Interviewer: The target is peptidoglycan editing factor PgeF from Synechocystis sp.: MTMGDDLWGWQNINGSPYLTCALLAPWPHAFFTRAFYPQLPEQLITYLDPQGKAFRVKQVHGDVTLTATEIGQTPLAPDSTHPPADGIISDAPHQGVWVASADCTPVLIGDLIGKRVAAIHAGWRGTKARIVPKTIDKFLALGSELKDLRVALGPAIAGEVYQVDPWVALEVGQSVQAVQKLATEEQQWDHLSTMVNPPVLPDAEPEKYRLDVRRINQLQLLELGFAQEQIAVAPHCTFQMEELFFSYRRTHTKEVQWSGIVSY

The starting antibody Fv is: VH: QVQLVESGGGVVQPGRSLRLSCAASGFTFSYYAMHWVRQAPGKGLEWVAIIWYDGDNEYYADSVKGRFTISRDNSKNTLYLQMNGLRAEDTAVYYCARQYEDWSSDEYLPFDYWGQGTLVTVSS VL: EIVLTQSPDFQSVTPKEKVTITCRASQSIGTSLHWYQQKPDQSPKLLIKWASQSISGVPSRFSGSGSGTDFTLTINSLEAEDAAAYYCHQTYRLPHTFGPGTKVDIK

Folding the sequences together gives this model.
């Protein structure tokens, strides 16, 4: 955590707080809190762009990102009005792209020149499968340039409290190419636990570790060639900040907060 | 309606192999982690294996590790269990089970739908 | 491996009376404990998730409680159709494990 705290600002609508990121200032965007439950993206978008259209997907903890056009061309998930995916890229003005979370990382992306925006749902499964790098590749295939992208990793469960099994920590850690290339698992564990701001932390319980999913996503982005100044990482923990966020790890209930960004 | 239908059970001699199948319908199979659970006659439930929805990750109970292989074909909506080196203690009804899906969760979850089971008997 | 034990092994209970089944884990598992019913010659059916959370379509006479190492399934007023085996199940970590079961019969 460097200058990231200066990048994050609390906003308010009628007493309900939400979070914004300075790197995404050119776009209407929000990481909404639990205070907006049970409002949905179709309602929430009116706070950001009254003329905007909301796009969302049936999140399945996978690695697929769809354009707004592809959403209309993809078969719907069963018992859902939305196709399966975990990320959305805009392909026209006034499109709001949205993800739900309750511990998984909401990732918002803006392209300063190409004008595309994205929202990604990145849990440990999607992070292991490299959904964020795959979405960046999709931006590039659509004509974006890496230097023009700005990425905000929003409120999520913090590494200091996210207890996981060792195989989860290792396999998600191996999604970082510098880790994957090491010859032995012993070297991989050592690298993951001893680097500056390590993504894998010890747990007091034997046979458990703590995993910082936001830090893993940040490392993946840095390996793609992002400058540190293109990436903002929210310090907010959905598990620990009960008054502001729902957390599935805390309650095992289905309530979520929404995060979204609107193209112009 | 969700349906899971196991098949491939039968009587085999020790050391032989069987392949069990579980045909899924009424839901999008590729969205769900799937499990095998077995129950020896007159005994309790024993968890056997999990495979995640992408087919690239699996985990086994110690009692079957190295002998059993769980797999899936998402294009055919089918779960498999290849059972090699069968032993008398593998005699059981084998159930396939669907992991409860909660779209907001990356947690291990309980099983909301089970098949009817297929009987495997290993005897000389 | 996390070992689950259940008590009692067997109960014979008069209709409309309360049934209590306990499950103990060999280590703390938080609330990662679930309950299943298995009627004779049938597949298991999920009754309770996360120690105490209800499942749609399960009668309200079924409830669960507990956390850590000690868990209870309660049937508030036993019905004839509740004659079954009952299993606890932990999903705290792999490998997942089940309790040995409790058989409930109607007296």
């Amino acid at each position: 955590m460097t200058m990231g705290d200066d990048l994050w600002g609390w906003q308010n609508i009628n007493g309900s707080p939400y979070l914004t990121c300075a790197l995404l200032a050119p776009w209407p965007h929000a990481f909404f809190t639990r205070a907006f439950y049970p409002q949905l993206p179709e309602q929430l978008i009116t706070y950001l762009d009254p003329q905007g259209k909301a796009f969302r997907v049936k999140q399945v903890h996978g690695d697929v990102t769809l354009t707004a056009t592809e959403i209309g061309q993809t078969p719907l998930a069963p018992d859902s009005t939305h196709p399966p995916a975990d990320g959305i890229i805009s392909d026209a003005p006034h499109q709001g792209v949205w993800v739900a979370s309750a511990d998984c990382t909401p990732v918002l992306i803006g392209d300063l020149i190409g004008k595309r925006v994205a929202a990604i749902h990145a849990g440990w499964r999607g992070t292991k499968a490299r959904i964020v790098p795959k979405t960046i590749d999709k931006f590039l295939a659509l004509g974006s340039e890496l230097k023009d992208l700005r990425v905000a990793l929003g409120p999520a469960i913090a590494g200091e409290v996210y207890q996981v099994d060792p195989w989860v920590a290792l396999e998600v850690g191996q999604s970082v190419q510098a880790v994957q290339k090491l010859a032995t698992e012993e070297q991989q564990w050592d690298h993951l636990s001893t680097m500056v701001n390590p993504p894998v932390l010890p747990d007091a319980e034997p046979e458990k570790y703590r995993l910082d999913v936001r830090r893993i996503n940040q490392l993946q982005l840095l390996e793609l060639g992002f400058a540190q100044e293109q990436i903002a990482v929210a310090p907010h923990c959905t598990f620990q900040m009960e008054e502001l966020f729902f957390s599935y790890r805390r309650t095992h209930t289905k309530e979520v907060q929404w995060s979204g960004i609107v193209s112009y | 309606q969700v349906q899971l239908v196991e098949s491939g059970g039968g009587v085999v001699q020790p050391g032989r192999s069987l392949r069990l199948s579980c045909a899924a319908s009424g839901f999008t199979f590729s969205y769900y982690a799937m499990h095998w659970v077995r129950q020896a006659p007159g005994k309790g439930l024993e968890w056997v294996a999990i495979i995640w929805y992408d087919g690239d990750n699996e985990y086994y109970a110690d009692s079957v590790k190295g002998r059993f292989t769980i797999s899936r074909d998402n294009s055919k909506n089918t779960l498999y269990l290849q059972m090699n080196g069968l032993r008398a203690e593998d005699t059981a009804v084998y159930y396939c089970a669907r992991q409860y899906e909660d779209w907001s969760s990356d947690e291990y979850l309980p099983f909301d739908y089970w098949g009817q089971g297929t009987l495997v008997t290993v005897s000389s | 491996e996390i070992v689950l034990t259940q008590s009692p092994d067997f109960q014979s209970v008069t209709p409309k009376e309360k049934v209590t089944i306990t499950c103990r884990a060999s280590q703390s598992i938080g609330t990662s404990l679930h309950w299943y019913q298995q009627k004779p010659d049938q597949s298991p059916k999920l009754l309770i998730k996360w120690a105490s959370q209800s499942i749609s379509g399960v009668p309200s006479r079924f409830s669960g409680s507990g956390s850590g190492t000690d868990f209870t399934l309660t049937i508030n007023s036993l019905e004839a159709e509740d004659a079954a085996a009952y299993y606890c199940h932990q999903t705290y970590r792999l490998p997942h494990t089940f309790g040995p079961g409790t058989k409930v019969d109607i007296k």

Designer: The structures and binding changes discussed here are a computational model's predictions, not experimental observations.

Interviewer: Numbering runs sequentially along each chain, with H: for heavy, L: for light and no prefix for the target. The first design combines H:D106->Q, H:E107->W and L:Y92->H. H:D106 hydrogen-bonds to the backbone of W124 and R125 and forms a salt bridge with R125. H:E107 pairs with R249, while L:Y92 contacts Q163, E205 and K208. How would you characterise the outcome?

Designer: Greatly impaired binding is predicted, so the starting sequence remains the working design. No reliable bound arrangement emerges. Removing two acids that face arginines is a plausible cause, but this design cannot separate the three changes.

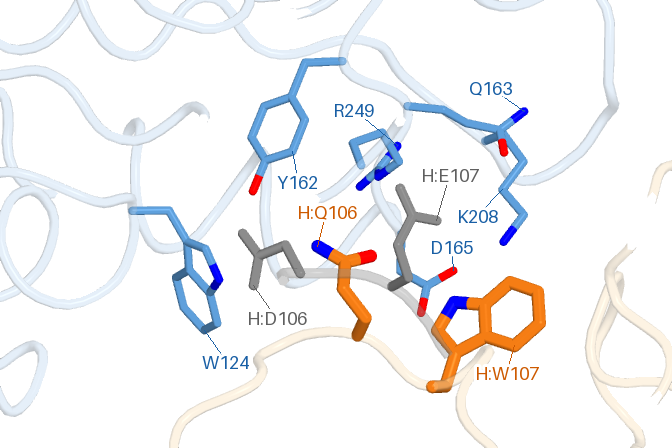
H:D106->Q and H:E107->W near W124, Y162 and R249, with the old binder overlaid on the new pose, old side chains gray, new ones orange and target residues blue. The close-ups each come from a single predicted structure, whose polar contacts are dashed; the discussion ignores those that don't recur across predictions.

Interviewer: Next come H:Q99->E, H:S104->G and H:S105->T. H:Q99 has no stable target contact, H:S104 grazes residues including H61, Y248 and K254, and H:S105 lies against Y248 with its backbone bonded to H61. Is this combination neutral for binding?

Designer: No, it's predicted to be beneficial, and all three changes enter the working design. H:T105 keeps the serine's contacts, H:G104 brushes H61, A102, C104 and H121, and H:E99 still has no steady partner. Elsewhere, H:T28 gains contacts with A77 and D79. No single change can take the credit yet.

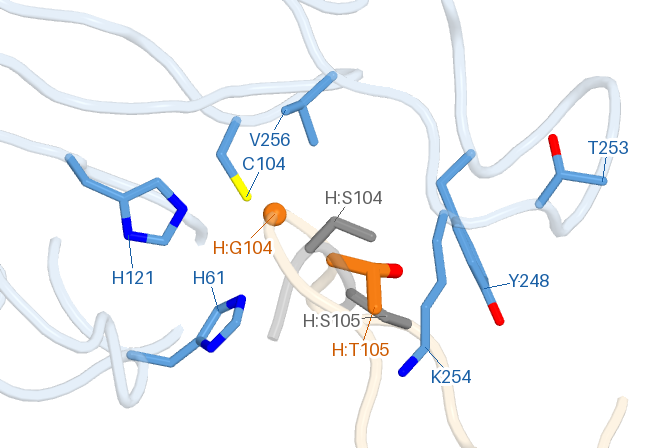
H:S105->T and H:S104->G among target residues including H61, H121 and Y248.

Interviewer: L:Y92 hydrogen-bonds to Q163, E205 and K208. Is binding up, down or flat after L:Y92->H alone?

Designer: About flat in the prediction, so tyrosine stays. Histidine holds E205 and K208 but loses Q163, suggesting that bond is dispensable. This also points to the two heavy-chain changes as the likely trouble in the first design.

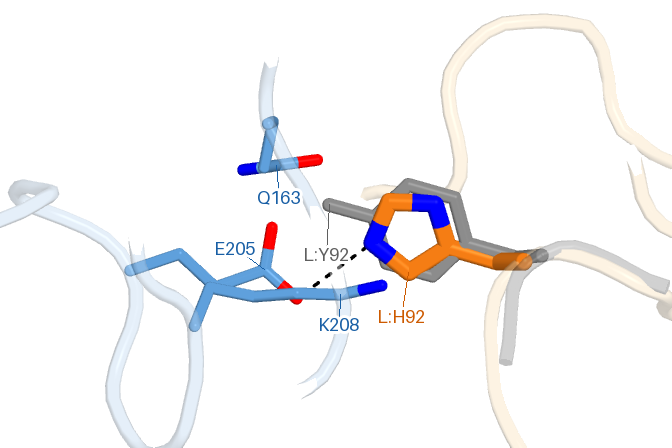
L:Y92->H beside Q163, E205 and K208.

Interviewer: H:W103 rests against A100, V256 and W258. Is the binder weaker or stronger with H:W103->S?

Designer: Neither, as modelled, and the change is set aside. Serine only grazes K58, and H:T28 loses A77 and D79. The contacts don't explain why giving up so much packing costs so little.

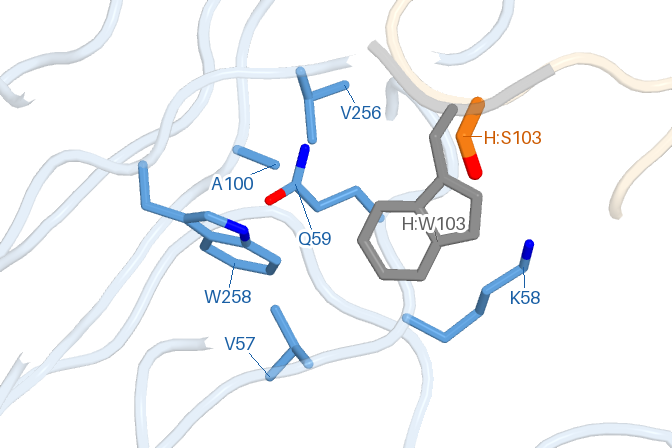
H:W103->S with K58, A100, V256 and W258.

Interviewer: H:E99 has no steady partner on the target. Characterise the outcome of reverting it with H:E99->Q.

Designer: Predicted binding is impaired, so glutamate stays. Glutamine has no steady partner either, while H:T28 trades A77 and D79 for P78. The side chains are similar in size, so the charge may matter indirectly, through loop shape or longer-range attraction.

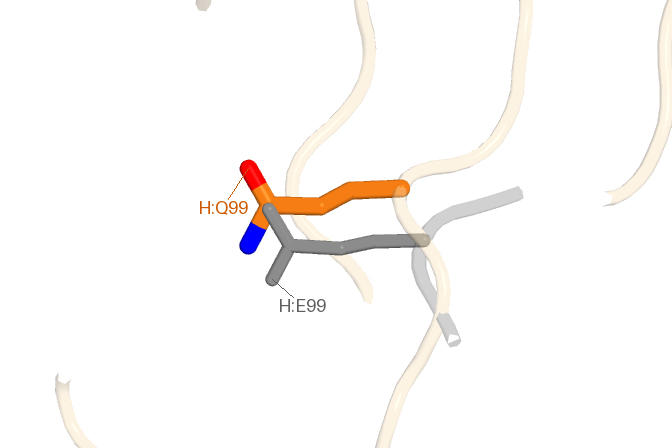
H:E99->Q, with no target residue near enough to draw.

Interviewer: Consider H:A33->E, H:E99->H and H:G104->S. Of the old residues, only H:G104 skims the target, around H61 and H121. Is that a neutral set?

Designer: No, it's computed to be detrimental, and none is kept. H:E33 does gain a salt bridge to R125, but H:T28 again loses A77 and D79. Losing H:E99 may outweigh the new pairing, or glutamate may fit poorly at H:33.

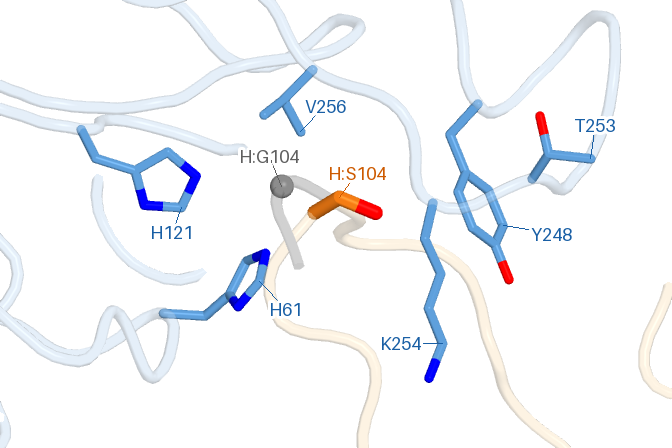
H:G104->S near H61, Y248, T253 and K254.

Interviewer: Now H:A33->D with H:G104->S, starting from the same unengaged alanine and lightly touching glycine. Up, down or flat?

Designer: Slightly up, by prediction, and both join the working design. H:D33 forms a salt bridge with R125 as H:D106 loses its own, H:Y59 bonds to E171, and H:S104 makes only glancing contacts. A short acid plausibly suits that arginine, though its effect isn't isolated.

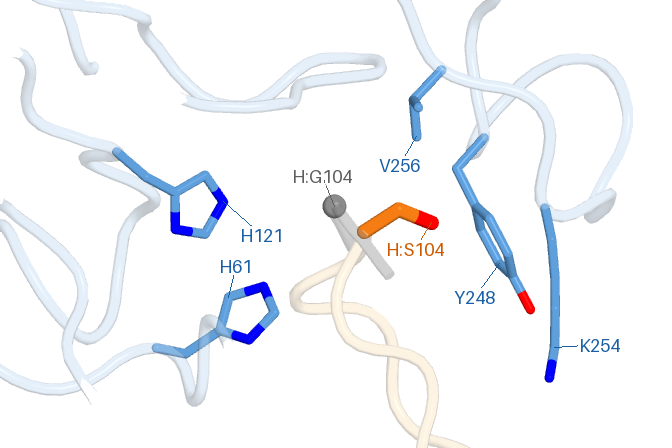
H:G104->S alongside H61, Y248, K254 and V256.

Interviewer: Take H:E99->H with L:Y92->H. The glutamate lacks a stable contact, and the tyrosine meets Q163, E205 and K208. Weaker or stronger?

Designer: Weaker in the model, so the working design stands. L:H92 gives up Q163, H:H99 finds no steady partner, and H:T28 loses A77 and a bond to D79. Since the light-chain change was neutral alone, suspicion falls on H:99.

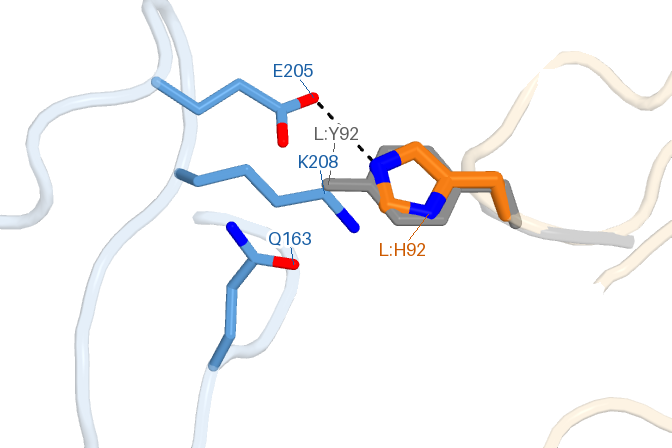
L:Y92->H with target residues Q163, E205 and K208.

Interviewer: Suppose H:E99->H and L:Y92->H come with H:T105->S, replacing a threonine that touches Y248 and bonds to H61 through its backbone. How would you describe binding?

Designer: Essentially unchanged in the prediction, and nothing is adopted. The backbone of H:S105 bonds to R125 instead, H:E101 bonds to Y248, and H:D102 pairs with K58. Serine seems to offset the other changes' cost, perhaps by letting the loop settle differently.

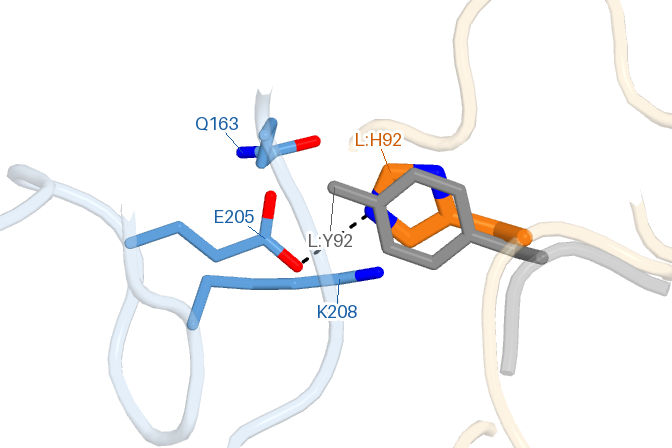
L:Y92->H shown against Q163, E205 and K208.

Interviewer: H:Y31 sits against K58, A77 and P84, and L:Y92 still meets Q163, E205 and K208. Is H:Y31->F with L:Y92->H neutral?

Designer: No, a slight benefit is predicted, and both are carried forward. H:F31 keeps those neighbours and adds S80, while L:H92 retains E205 and K208. Given histidine's earlier neutrality, phenylalanine is the likelier contributor. This patch may want a ring without needing its hydroxyl.

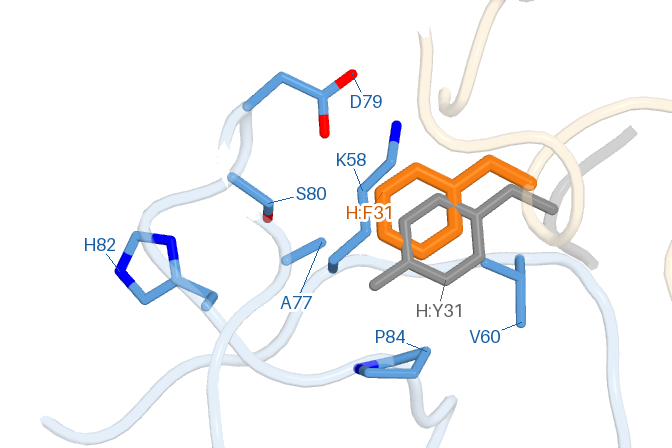
H:Y31->F amid K58, A77, S80 and P84.

Interviewer: H:E107 leans on Y248 and R249 and pairs with the latter, but lies near the like-charged D103. Does binding go up, go down or stay flat after H:E107->D?

Designer: It's expected to stay flat, so glutamate remains. The shorter aspartate loses the packing and the close approach to D103 but keeps the salt bridge. Those effects may cancel, or the charge pairing may be what matters most.

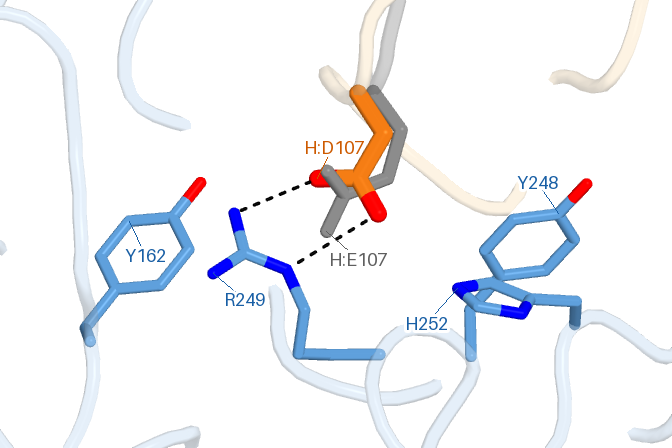
H:E107->D near Y162, Y248, R249 and H252.

Interviewer: What about H:E99->H with H:T105->S on this working design? H:E99 still has no steady contact, and H:T105 meets H61 and Y248. Weaker or stronger?

Designer: Neither, according to the model, and the pair is left out. H:S105 again bonds to R125 through its backbone, while neighbouring loop residues lose contacts with K58 and K254. This fits the idea that histidine at H:99 is tolerated when serine occupies H:105.

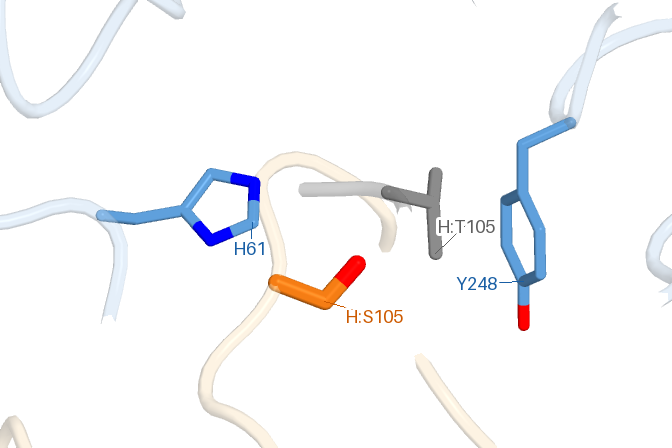
H:T105->S beside H61 and Y248, with the old binder overlaid on the new pose.

Interviewer: Another design has H:F31->Y, H:I50->Y and H:E99->Q. Only H:F31 has steady contacts beforehand, with K58, A77, S80 and P84. Characterise that outcome.

Designer: Modelled binding is impaired, so none is retained. H:Y50 bonds to R125 and touches W167, and H:Q99 grazes R125. However, H:Y31 rests only on V60 and P84, and H:T28 loses A77 and D79. The two reversions could account for the decline, so H:Y50 can't be judged separately.

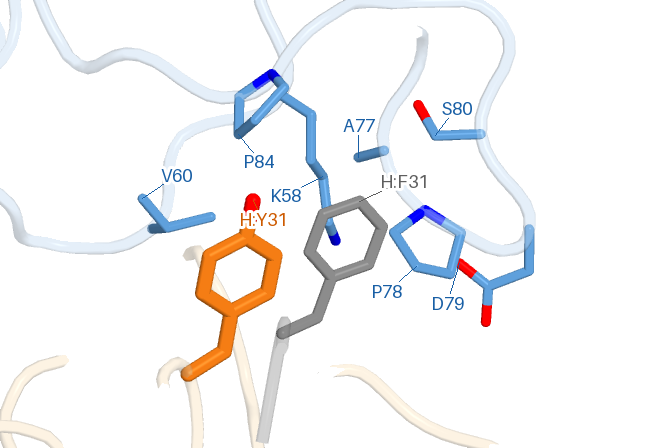
H:F31->Y with K58, V60, A77, S80 and P84.

Interviewer: H:Y108 lies against and hydrogen-bonds to D165 and W167, while L:R93 touches E207. Is H:Y108->Q with L:R93->K neutral?

Designer: Yes, it's predicted to be neutral, and the working design stays. H:Q108 only brushes the tyrosine's partners, while L:K93 gains a salt bridge to E207. The gain may balance the loss, or both may be minor.

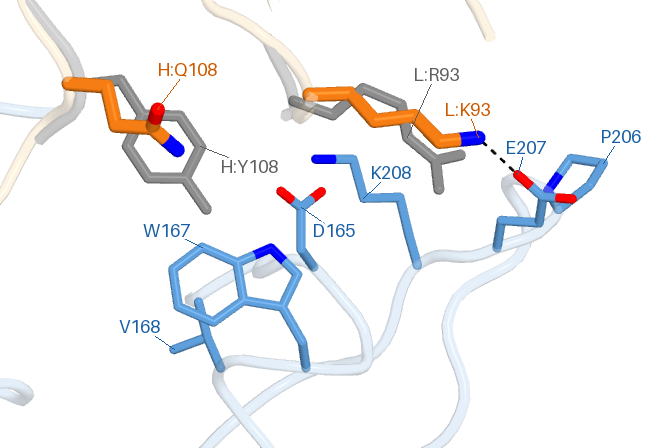
L:R93->K and H:Y108->Q near D165, W167 and E207.

Interviewer: Which design comes out best overall?

Designer: The one carrying H:Y31->F, H:A33->D, H:Q99->E, H:S105->T and L:Y92->H. It is predicted to bind far better than the start, with a confidently modelled interface: VH: QVQLVESGGGVVQPGRSLRLSCAASGFTFSFYDMHWVRQAPGKGLEWVAIIWYDGDNEYYADSVKGRFTISRDNSKNTLYLQMNGLRAEDTAVYYCAREYEDWSTDEYLPFDYWGQGTLVTVSS VL: EIVLTQSPDFQSVTPKEKVTITCRASQSIGTSLHWYQQKPDQSPKLLIKWASQSISGVPSRFSGSGSGTDFTLTINSLEAEDAAAYYCHQTHRLPHTFGPGTKVDIK

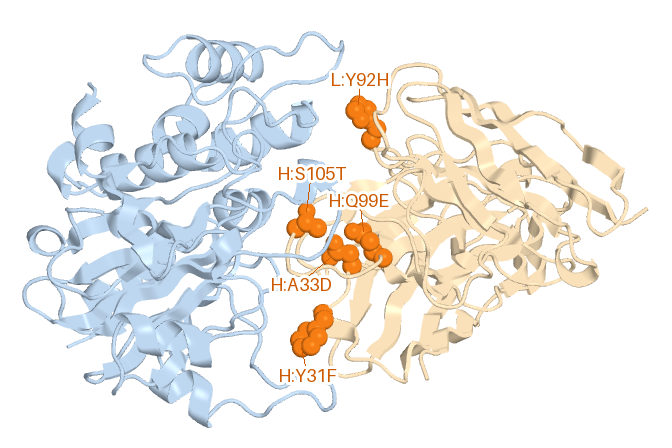
The whole final complex, with the target pale blue, the binder pale orange and side chains that differ from the start as orange spheres.

Interviewer: What does this target want from a binder?

Designer: The predictions favor acids facing its arginines: H:D33 at R125, H:D106 against the backbone of W124 and R125, and either glutamate or aspartate at H:107 for R249. They also favor glutamate over glutamine at H:99, despite its lack of steady contact, and lean toward phenylalanine at H:31 against A77, S80 and P84. In the best design, H:T105 holds H61 and Y248, and H:T28 holds A77 and D79.

There is latitude elsewhere. Tyrosine or histidine serves at L:92 beside E205 and K208, H:W103 can shrink to serine, and H:Y108 can become glutamine, at least alongside L:K93. The predictions argue against replacing the acids at H:106 and H:107 together with larger neutral residues, and against histidine at H:99 while threonine occupies H:105.